The target surface here is mostly helical and crowded with charge. Arginines and lysines stand beside aspartate and glutamate, with only small patches of alanine, glycine and other nonpolar side chains between them. A binder has to pair each charge with its opposite, keep like charges apart, and still find enough greasy surface to bury. The target is a NIPSNAP domain-containing protein from Sinomonas, and the binder is a nanobody. Structures and outcomes alike are model predictions; no experiment has tested any of them.

Target sequence: MYRLRAVCIVQYGKFREFAGLAKRISDVCEAKGWAKPRLLVPTAGANNEAVLEFEYPDLATLEAENRSQMTDPEFMGPYRESAAYIYPQTARTEIYEDAFDIA

Starting nanobody: QVQLVESGGGLVQAGGSLRLSCGASGTIEDLVVVGWYRQASGKQRELVASIFRDGTPVYADSVKGRFTISRDNAKNTVYLQMNSLKPEDTAVYYCKADDYEGYHEVDYWGQGTQVTVSS

Backbone model:
Amino acid sequence: MYRLRAVCIVQYGKFREFAGLAKRISDVCEAKGWAKPRLLVPTAGANNEAVLEFEYPDLATLEAENRSQMTDPEFMGPYRESAAYIYPQTARTEIYEDAFDIA
Amino acid sequence: QVQLVESGGGLVQAGGSLRLSCGASGTIEDLVVVGWYRQASGKQRELVASIFRDGTPVYADSVKGRFTISRDNAKNTVYLQMNSLKPEDTAVYYCKADDYEGYHEVDYWGQGTQVTVSS
Repeated sequence: MYRLRAVCIVQYGKFREFAGLAKRISDVCEAKGWAKPRLLVPTAGANNEAVLEFEYPDLATLEAENRSQMTDPEFMGPYRESAAYIYPQTARTEIYEDAFDIA
Repeated sequence: QVQLVESGGGLVQAGGSLRLSCGASGTIEDLVVVGWYRQASGKQRELVASIFRDGTPVYADSVKGRFTISRDNAKNTVYLQMNSLKPEDTAVYYCKADDYEGYHEVDYWGQGTQVTVSS
């Protein structure tokens, strides 16, 4: 299992606007048969952090869907619009693989 | 709390049209999205169309060009105009509204309305 995390800090008072755009991304993903993200916020951690997490069965699927998303205006529209509601220098993408052996 | 009431379902011949309505009750000032989902017998519930607060719609590929979602804020109602209906559109159609209270997602579902498309 692979997990792609889009992590950012949302501007104070703008979570509702950000979450609406995240929901729009989720609906676009469902409409196109792509992995639907989940929106995570810390119970403890960085104030106003938000994580949009996608799960994939393998790296090939992750790469193919990410490539399709980056060229799709229905996905890219809300993605670009969300920049107005975050602190842009805090945005990062992380990719994880579920470990087989516990460390 | 939001209560959703669907109407406009029924039996229609293939190629025909229906208009579904989703009326909301209670005080709704900040709904993020209202959408239509459907569930055919023996299948999972799927997104048909959704409309966001700014009026932006999202459509499932299977209904693009045939269905139109719209919102009338004065009537507190969301509509699904379904044209060129096919037998495969036969399902129970549910209205869903999503909102956020702080960091918590809050969703509301209607009880559903049956749409049956005969060949």

Residues are numbered sequentially along each chain, not by an antibody scheme. In the starting model, the binder's CDR2 lay over target residues K23, R24, D27 and V28, with F52, D54, T56 and V58 making the contacts. Its CDR3 reached R16, A19, K23, F15 and V41 through D98, D99, Y100 and Y103. Framework residues L47 and K64 added contacts to D27, E30 and E74.

## Mutant 1: D99S

D99, in CDR3, formed a salt bridge with the target's R16. The change to serine kept a small polar side chain but removed the charge. With D99S in place, the binder was predicted, plausibly, to bind the target worse. S99 made no lasting contact with the target, probably because a neutral side chain could not replace the ionic pairing with R16. The starting design remained the running best.

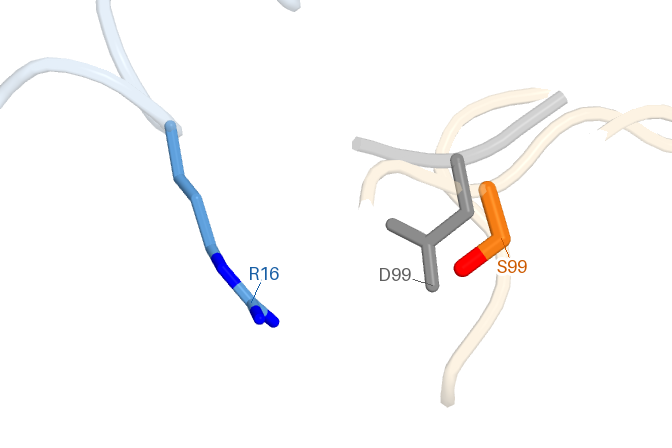
D99S beside target residue R16, with the old side chain in gray, the new one in orange and the target in blue. Throughout, dashed lines are the polar contacts of just the one model drawn; only those that persist from model to model count as bonds in the text.

## Mutant 2: F52W and D99Y

F52, in CDR2, packed against K23, R24 and D27, while D99 held its salt bridge to R16. This mutant enlarged the first side chain and swapped the second for a neutral aromatic. Carrying both changes, the binder was predicted to bind far worse than the running best. The model offered no trustworthy placement for either new residue, so contacts cannot explain the drop. Loss of the acid at 99 may have contributed, but the pair cannot be separated.

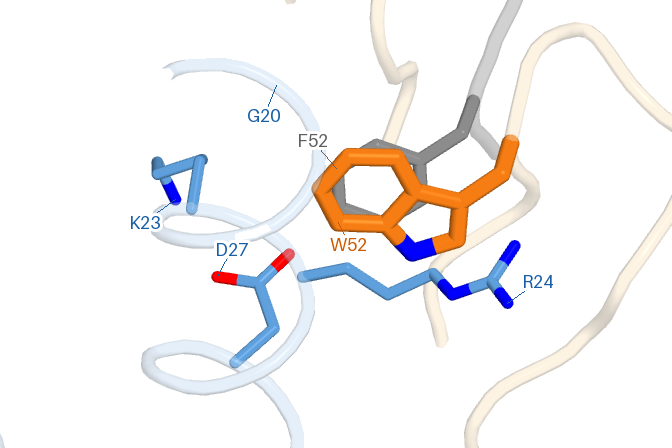
F52W near target residues G20, K23, R24 and D27.

## Mutant 3: Y100R and Y103I

Both residues sit in CDR3. Y100 packed on A19; Y103 packed on F15 and V41 and hydrogen-bonded to N48. Per the model, Y100R with Y103I probably lowered affinity for the target by a large margin. Neither new side chain could be placed reliably. One possible reason is that R100 brought positive charge towards a surface already holding R16 and K23, though the share of each change is unknown.

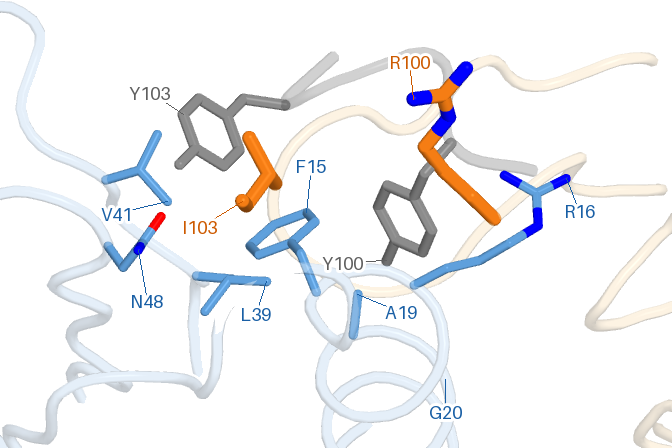
Y103I and Y100R, laid onto the earlier design's pose, near target residues F15, R16, A19, V41 and N48.

## Mutant 4: D99R

This change returned to D99 and its salt bridge with R16, reversing the charge on the binder's side. On a quick pass, D99R seemed to hurt predicted binding. R99 settled into no steady contact with the target. The likely reason is simple: two arginines repel each other where an acid and an arginine had attracted.

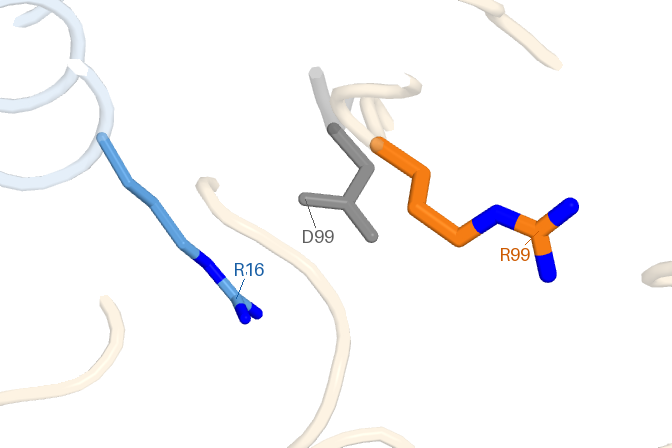
D99R beside target residue R16.

## Mutant 5: D30E and F52L

D30, in CDR1, made a hydrogen bond to R16 through its backbone, and F52 packed on K23, R24 and D27. The first change lengthened an acid; the second replaced an aromatic ring with a smaller aliphatic side chain. With both in place, the binder was predicted, plausibly, to bind the target far worse. No dependable position emerged for E30 or L52. Loss of the ring at 52 is a reasonable suspect, but not an isolated one.

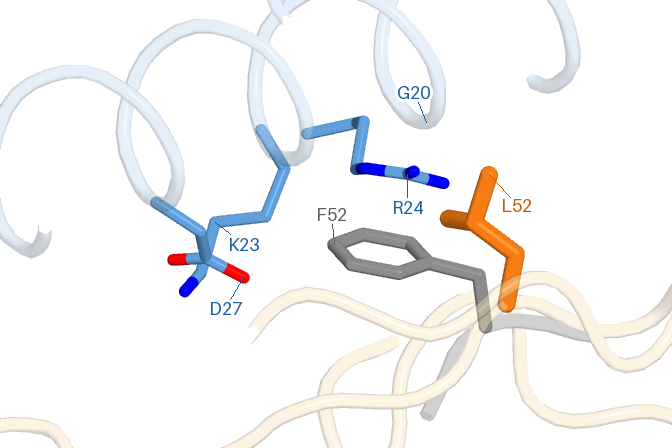
F52L near target residues G20, K23, R24 and D27.

## Mutant 6: Y100A and Y103V

Y100 packed on A19, and Y103 covered F15 and V41 while hydrogen-bonding to N48. Both were cut down to small nonpolar side chains. Carrying Y100A and Y103V, the binder was predicted to bind worse than the running best. V103 still covered F15 and V41, but A100 lost its hold on the target, and D30's backbone bond to R16 disappeared. V32 gained packing on K23, and E105 gained a salt bridge to the same lysine. Less buried side-chain surface probably outweighed those gains.

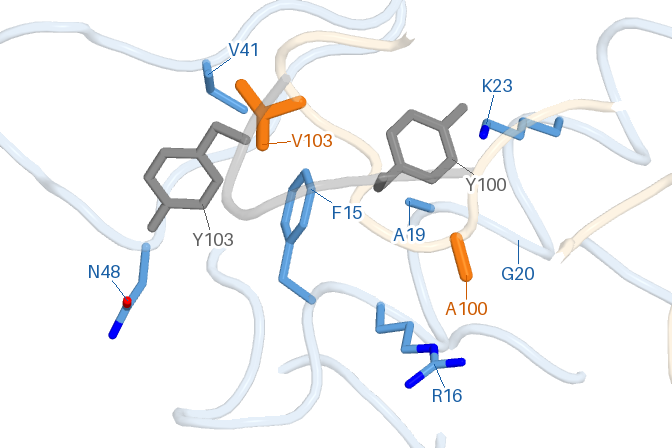
Y103V and Y100A near target residues F15, R16, A19, K23, V41 and N48.

## Mutant 7: F52Y

Here F52 changed alone. Its ring packed on K23, R24 and D27, and tyrosine would keep the ring while adding a hydroxyl. Per the model, F52Y probably lowered affinity for the target, and by a large amount. The new residue had no reliable pose, so the contacts do not say why. The result does suggest that an aromatic ring alone is not enough at this position, and that the added polar group may be poorly tolerated.

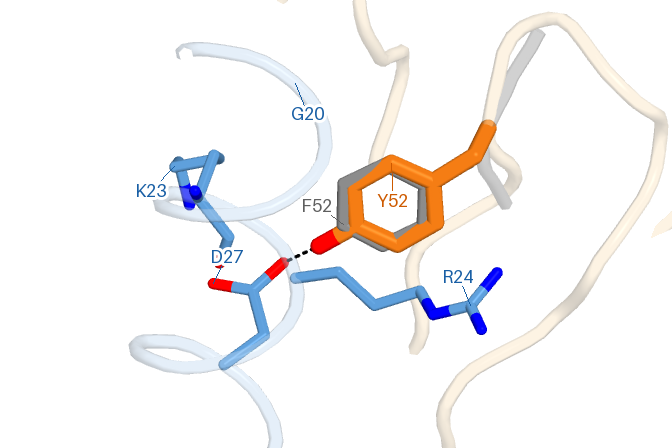
F52Y near target residues G20, K23, R24 and D27.

## Mutant 8: Y100E

Y100 packed on A19, close to the pairing of D99 with R16. The change put a second acid next to the first. On a quick pass, Y100E seemed to hurt predicted binding badly. E100 did reach R16, packing on it and forming a salt bridge, but D99 lost its own bridge to that arginine and Y103 lost its bond to N48. The new charge pairing apparently replaced an old one rather than adding to it, at the expense of an aromatic contact.

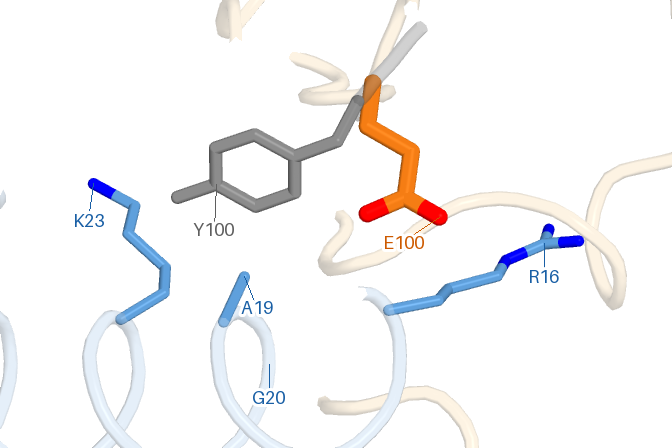
Y100E near target residues R16, A19, G20 and K23.

## Mutant 9: D54W and V58H

Both residues belong to CDR2. D54 formed a salt bridge with R24, and V58 packed on D27 and V28. With D54W and V58H in place, the binder was predicted, plausibly, to bind the target far worse. Neither W54 nor H58 was positioned with confidence. Removing the acid that faced R24 is a likely part of the cost, but V58H may matter as much.

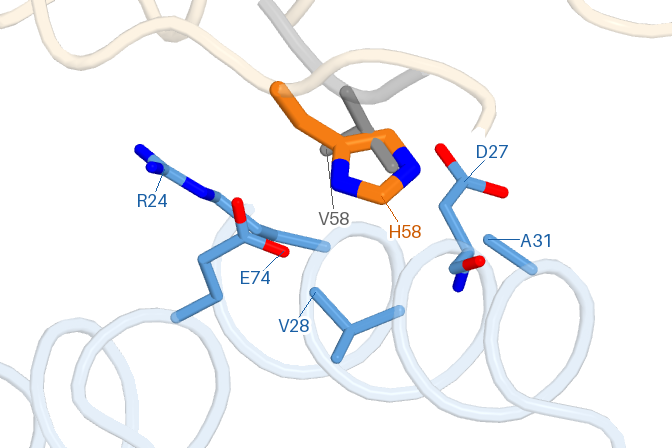
V58H near target residues R24, D27, V28, A31 and E74.

## Mutant 10: G102H

G102, in CDR3, only grazed F15. Histidine gave this position a sizeable side chain for the first time. Carrying G102H, the binder was predicted to bind much like the running best. H102 found no stable partner on the target, while V32 picked up some packing on R16. The position probably lies too far from the target for its side chain to matter much. The starting design still stood as the running best.

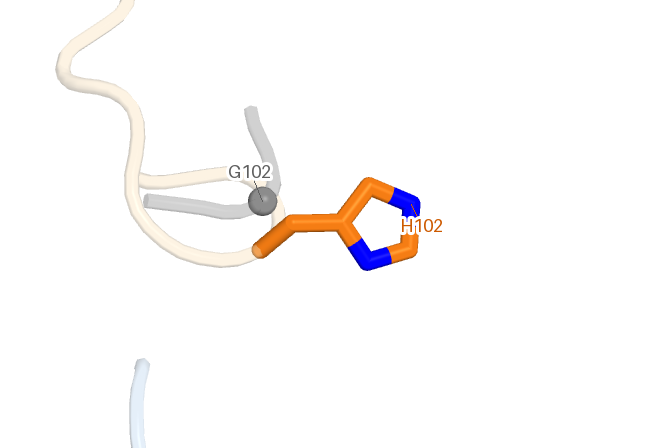
G102H, with no target residue close enough to be drawn.

## Mutant 11: F52E and D98E

F52 packed on K23, R24 and D27. D98, in CDR3, packed on K23 and formed a salt bridge with it. Per the model, F52E with D98E probably lowered affinity for the target sharply. Neither glutamate had a believable pose. D98E kept its charge, so the loss of the nonpolar ring at 52 is the likelier cause, though this pair does not prove it.

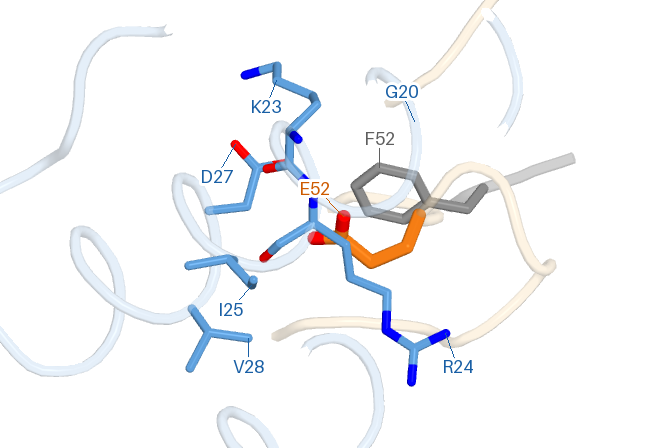
F52E, laid onto the earlier design's pose, near target residues G20, K23, R24, D27 and V28.

## Mutant 12: R53H and D98N

R53, in CDR2, placed its positive charge near that of R16, and D98 bridged to K23. On a quick pass, R53H with D98N seemed neutral for predicted binding. H53 made no firm contact, and N98 kept its packing on K23 without the salt bridge. Y103 also lost its bond to N48. Relief of the like-charge clash at 53 may have offset the lost bridge, but the two effects were not separated. Neither change was carried forward.

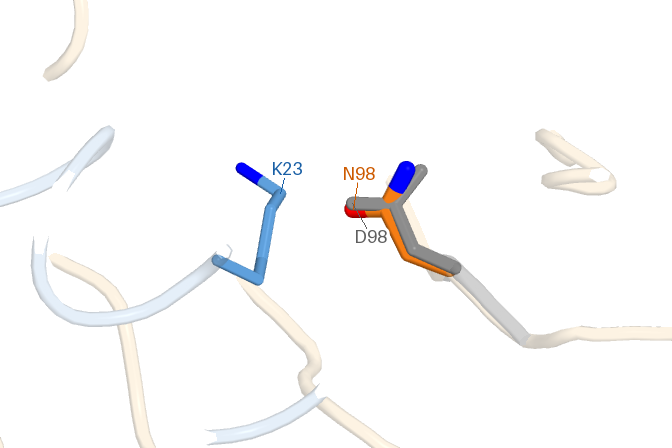
D98N beside target residue K23.

## Mutant 13: Y100F

Y100 still packed on A19. This change removed only its hydroxyl. With Y100F in place, the binder was predicted, plausibly, to bind the target better. F100 kept the same packing on A19, so the contact list barely accounts for the gain. A less polar ring probably suits this small nonpolar spot better. Y100F was carried forward in the new running best.

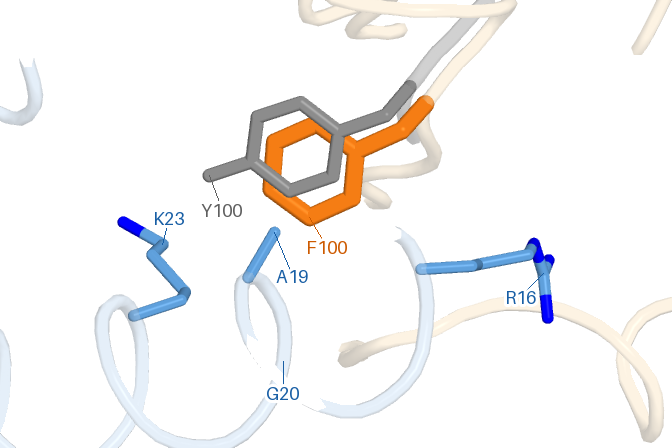
Y100F near target residues R16, A19, G20 and K23.

## Mutant 14: F100Y and Y103L

This mutant restored the tyrosine at 100, where F100 packed on A19, and replaced Y103, which packed on F15 and V41. Carrying both changes, the binder was predicted to bind worse than the running best. Y100 kept A19 and gained a backbone hydrogen bond to R16, while L103 still covered F15 and V41. The returned hydroxyl probably cost something, given the previous mutant; whether losing the ring at 103 added to that is unclear.

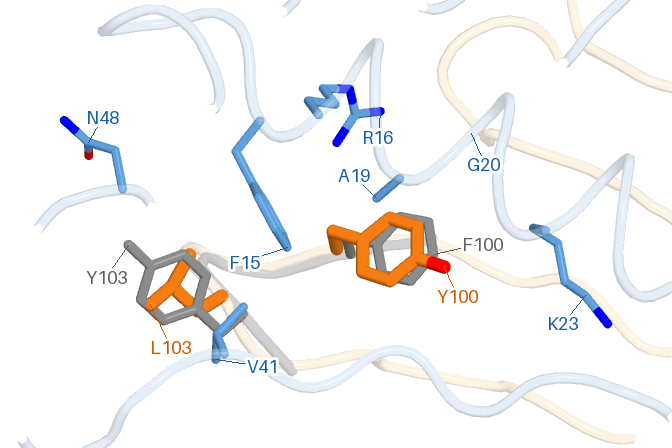
F100Y and Y103L near target residues F15, R16, A19, V41 and N48.

## Mutant 15: R53Q and D98T

R53 still sat near the like charge of R16, and in this background D98 made only slight contact with K23. Both charged residues became neutral and polar. Per the model, R53Q with D98T probably boosted affinity for the target. Q53 and T98 touched R16 and K23 only lightly, but F100 extended its packing to G20 and E105 formed a salt bridge with K23. Easing the repulsion at R16 is a plausible reason, though credit belongs to the pair. Both changes joined Y100F in the running best.

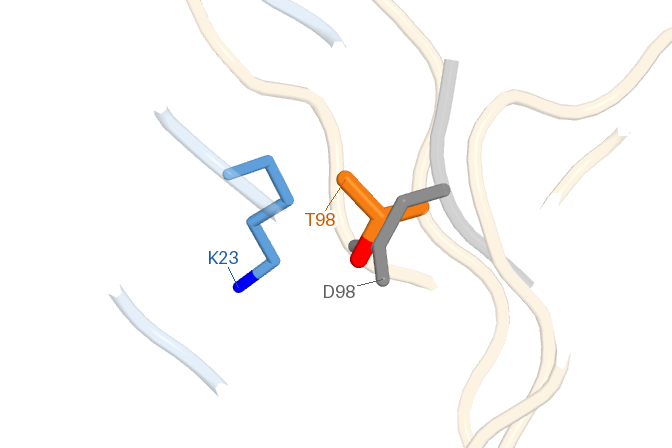
D98T beside target residue K23.

## Mutant 16: D99T

D99 still held its salt bridge to R16, and threonine would remove that charge. On a quick pass, D99T seemed to hurt predicted binding. T99 merely brushed R16. As with serine, a neutral side chain probably could not make up for the lost ionic pairing.

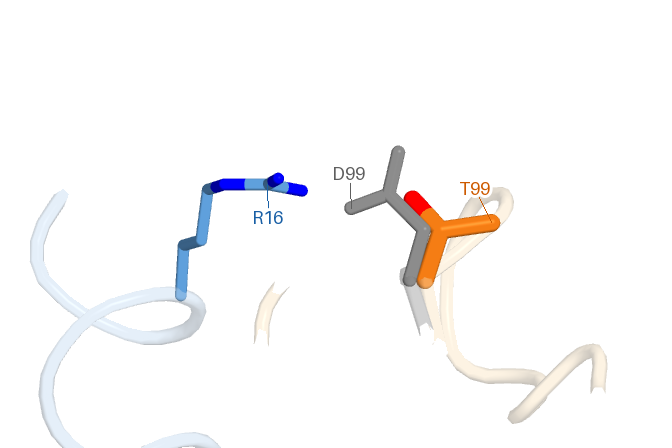
D99T beside target residue R16.

## Mutant 17: Y103S and E105Y

Y103 packed on F15 and V41, and E105, also in CDR3, bridged to K23. With Y103S and E105Y in place, the binder was predicted, plausibly, to bind the target worse. Y105 packed on A19, K23 and L39, and its side chain hydrogen-bonded to the backbone of A19. S103, however, kept only a faint contact with F15, and F100 lost G20. The new contacts probably did not repay the lost salt bridge and nonpolar cover.

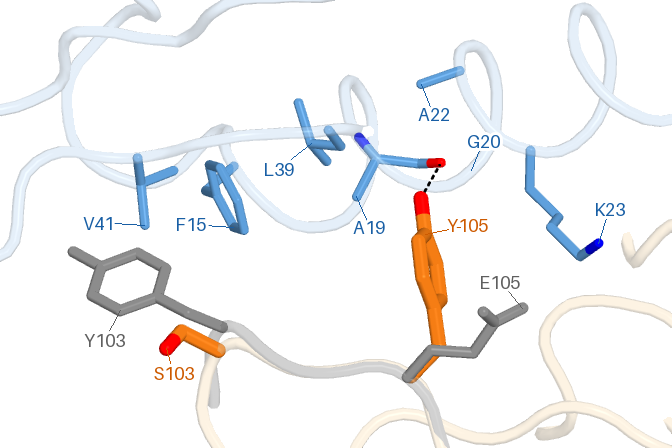
E105Y and Y103S near target residues F15, A19, K23, L39 and V41.

## Mutant 18: T98V and D99T

T98 lightly touched K23, and D99 bridged to R16. Carrying T98V and D99T, the binder was predicted to bind worse than the running best. V98 touched K23 no more than T98 had, and T99 again only skimmed R16. Loss of the acid probably explains the result, since D99T alone had also been predicted to weaken binding; any effect of T98V is hidden.

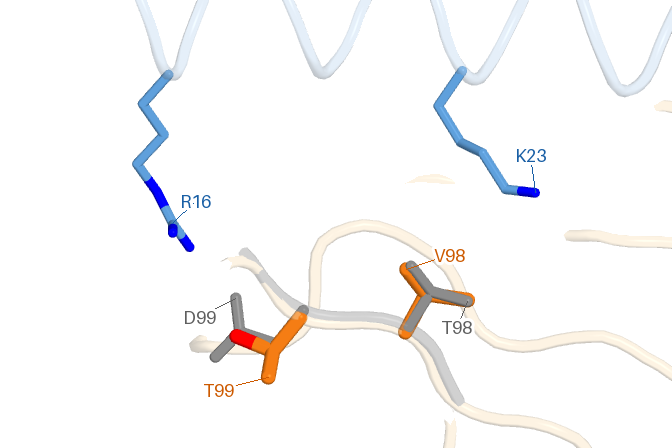
T98V and D99T near target residues R16 and K23.

## The final design and what the target wants

The overall best was the mutant 15 design, which carries R53Q, D98T and Y100F. It was predicted to bind better than the start, with moderate confidence in its modelled interface.

Final nanobody: QVQLVESGGGLVQAGGSLRLSCGASGTIEDLVVVGWYRQASGKQRELVASIFQDGTPVYADSVKGRFTISRDNAKNTVYLQMNSLKPEDTAVYYCKATDFEGYHEVDYWGQGTQVTVSS

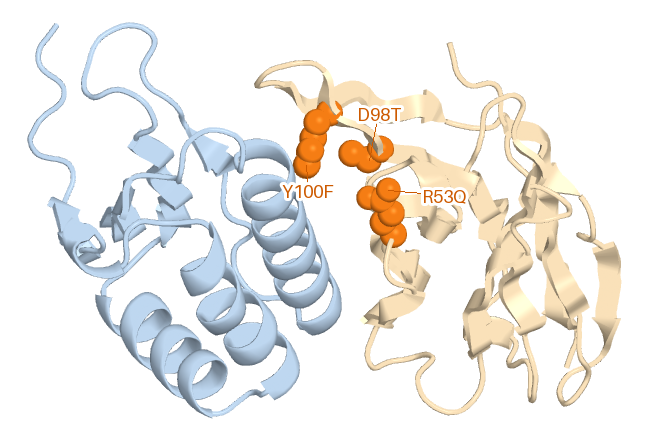
The whole final complex, with the target in pale blue, the binder in pale orange and the side chains that differ from the start as orange spheres.

The predictions favor an acid at 99, facing R16: serine, threonine and arginine each looked worse there on their own. They also favor phenylalanine at 52, over K23, R24 and D27. Tyrosine alone was predicted to be far worse, and tryptophan, leucine and glutamate fared just as badly in pairs.

At 100, the small surface around A19 and G20 appears to want a nonpolar aromatic ring. Phenylalanine was favored over tyrosine, while glutamate cost a great deal even though it reached R16. At 103, tyrosine's cover of F15 and V41 looks worth keeping, but every replacement was tested alongside another change. The same caution applies to D54 opposite R24, V58 over D27 and V28, and E105 opposite K23.

Positions 53 and 98 seem more forgiving. A positive charge at 53, near R16, appears unnecessary, and so does the acid at 98, though both lessons come from paired changes. Position 102 seems to offer little either way. The main things to avoid are positive charge facing R16, loss of the acid that pairs with it, and any substitute for the phenylalanine at 52.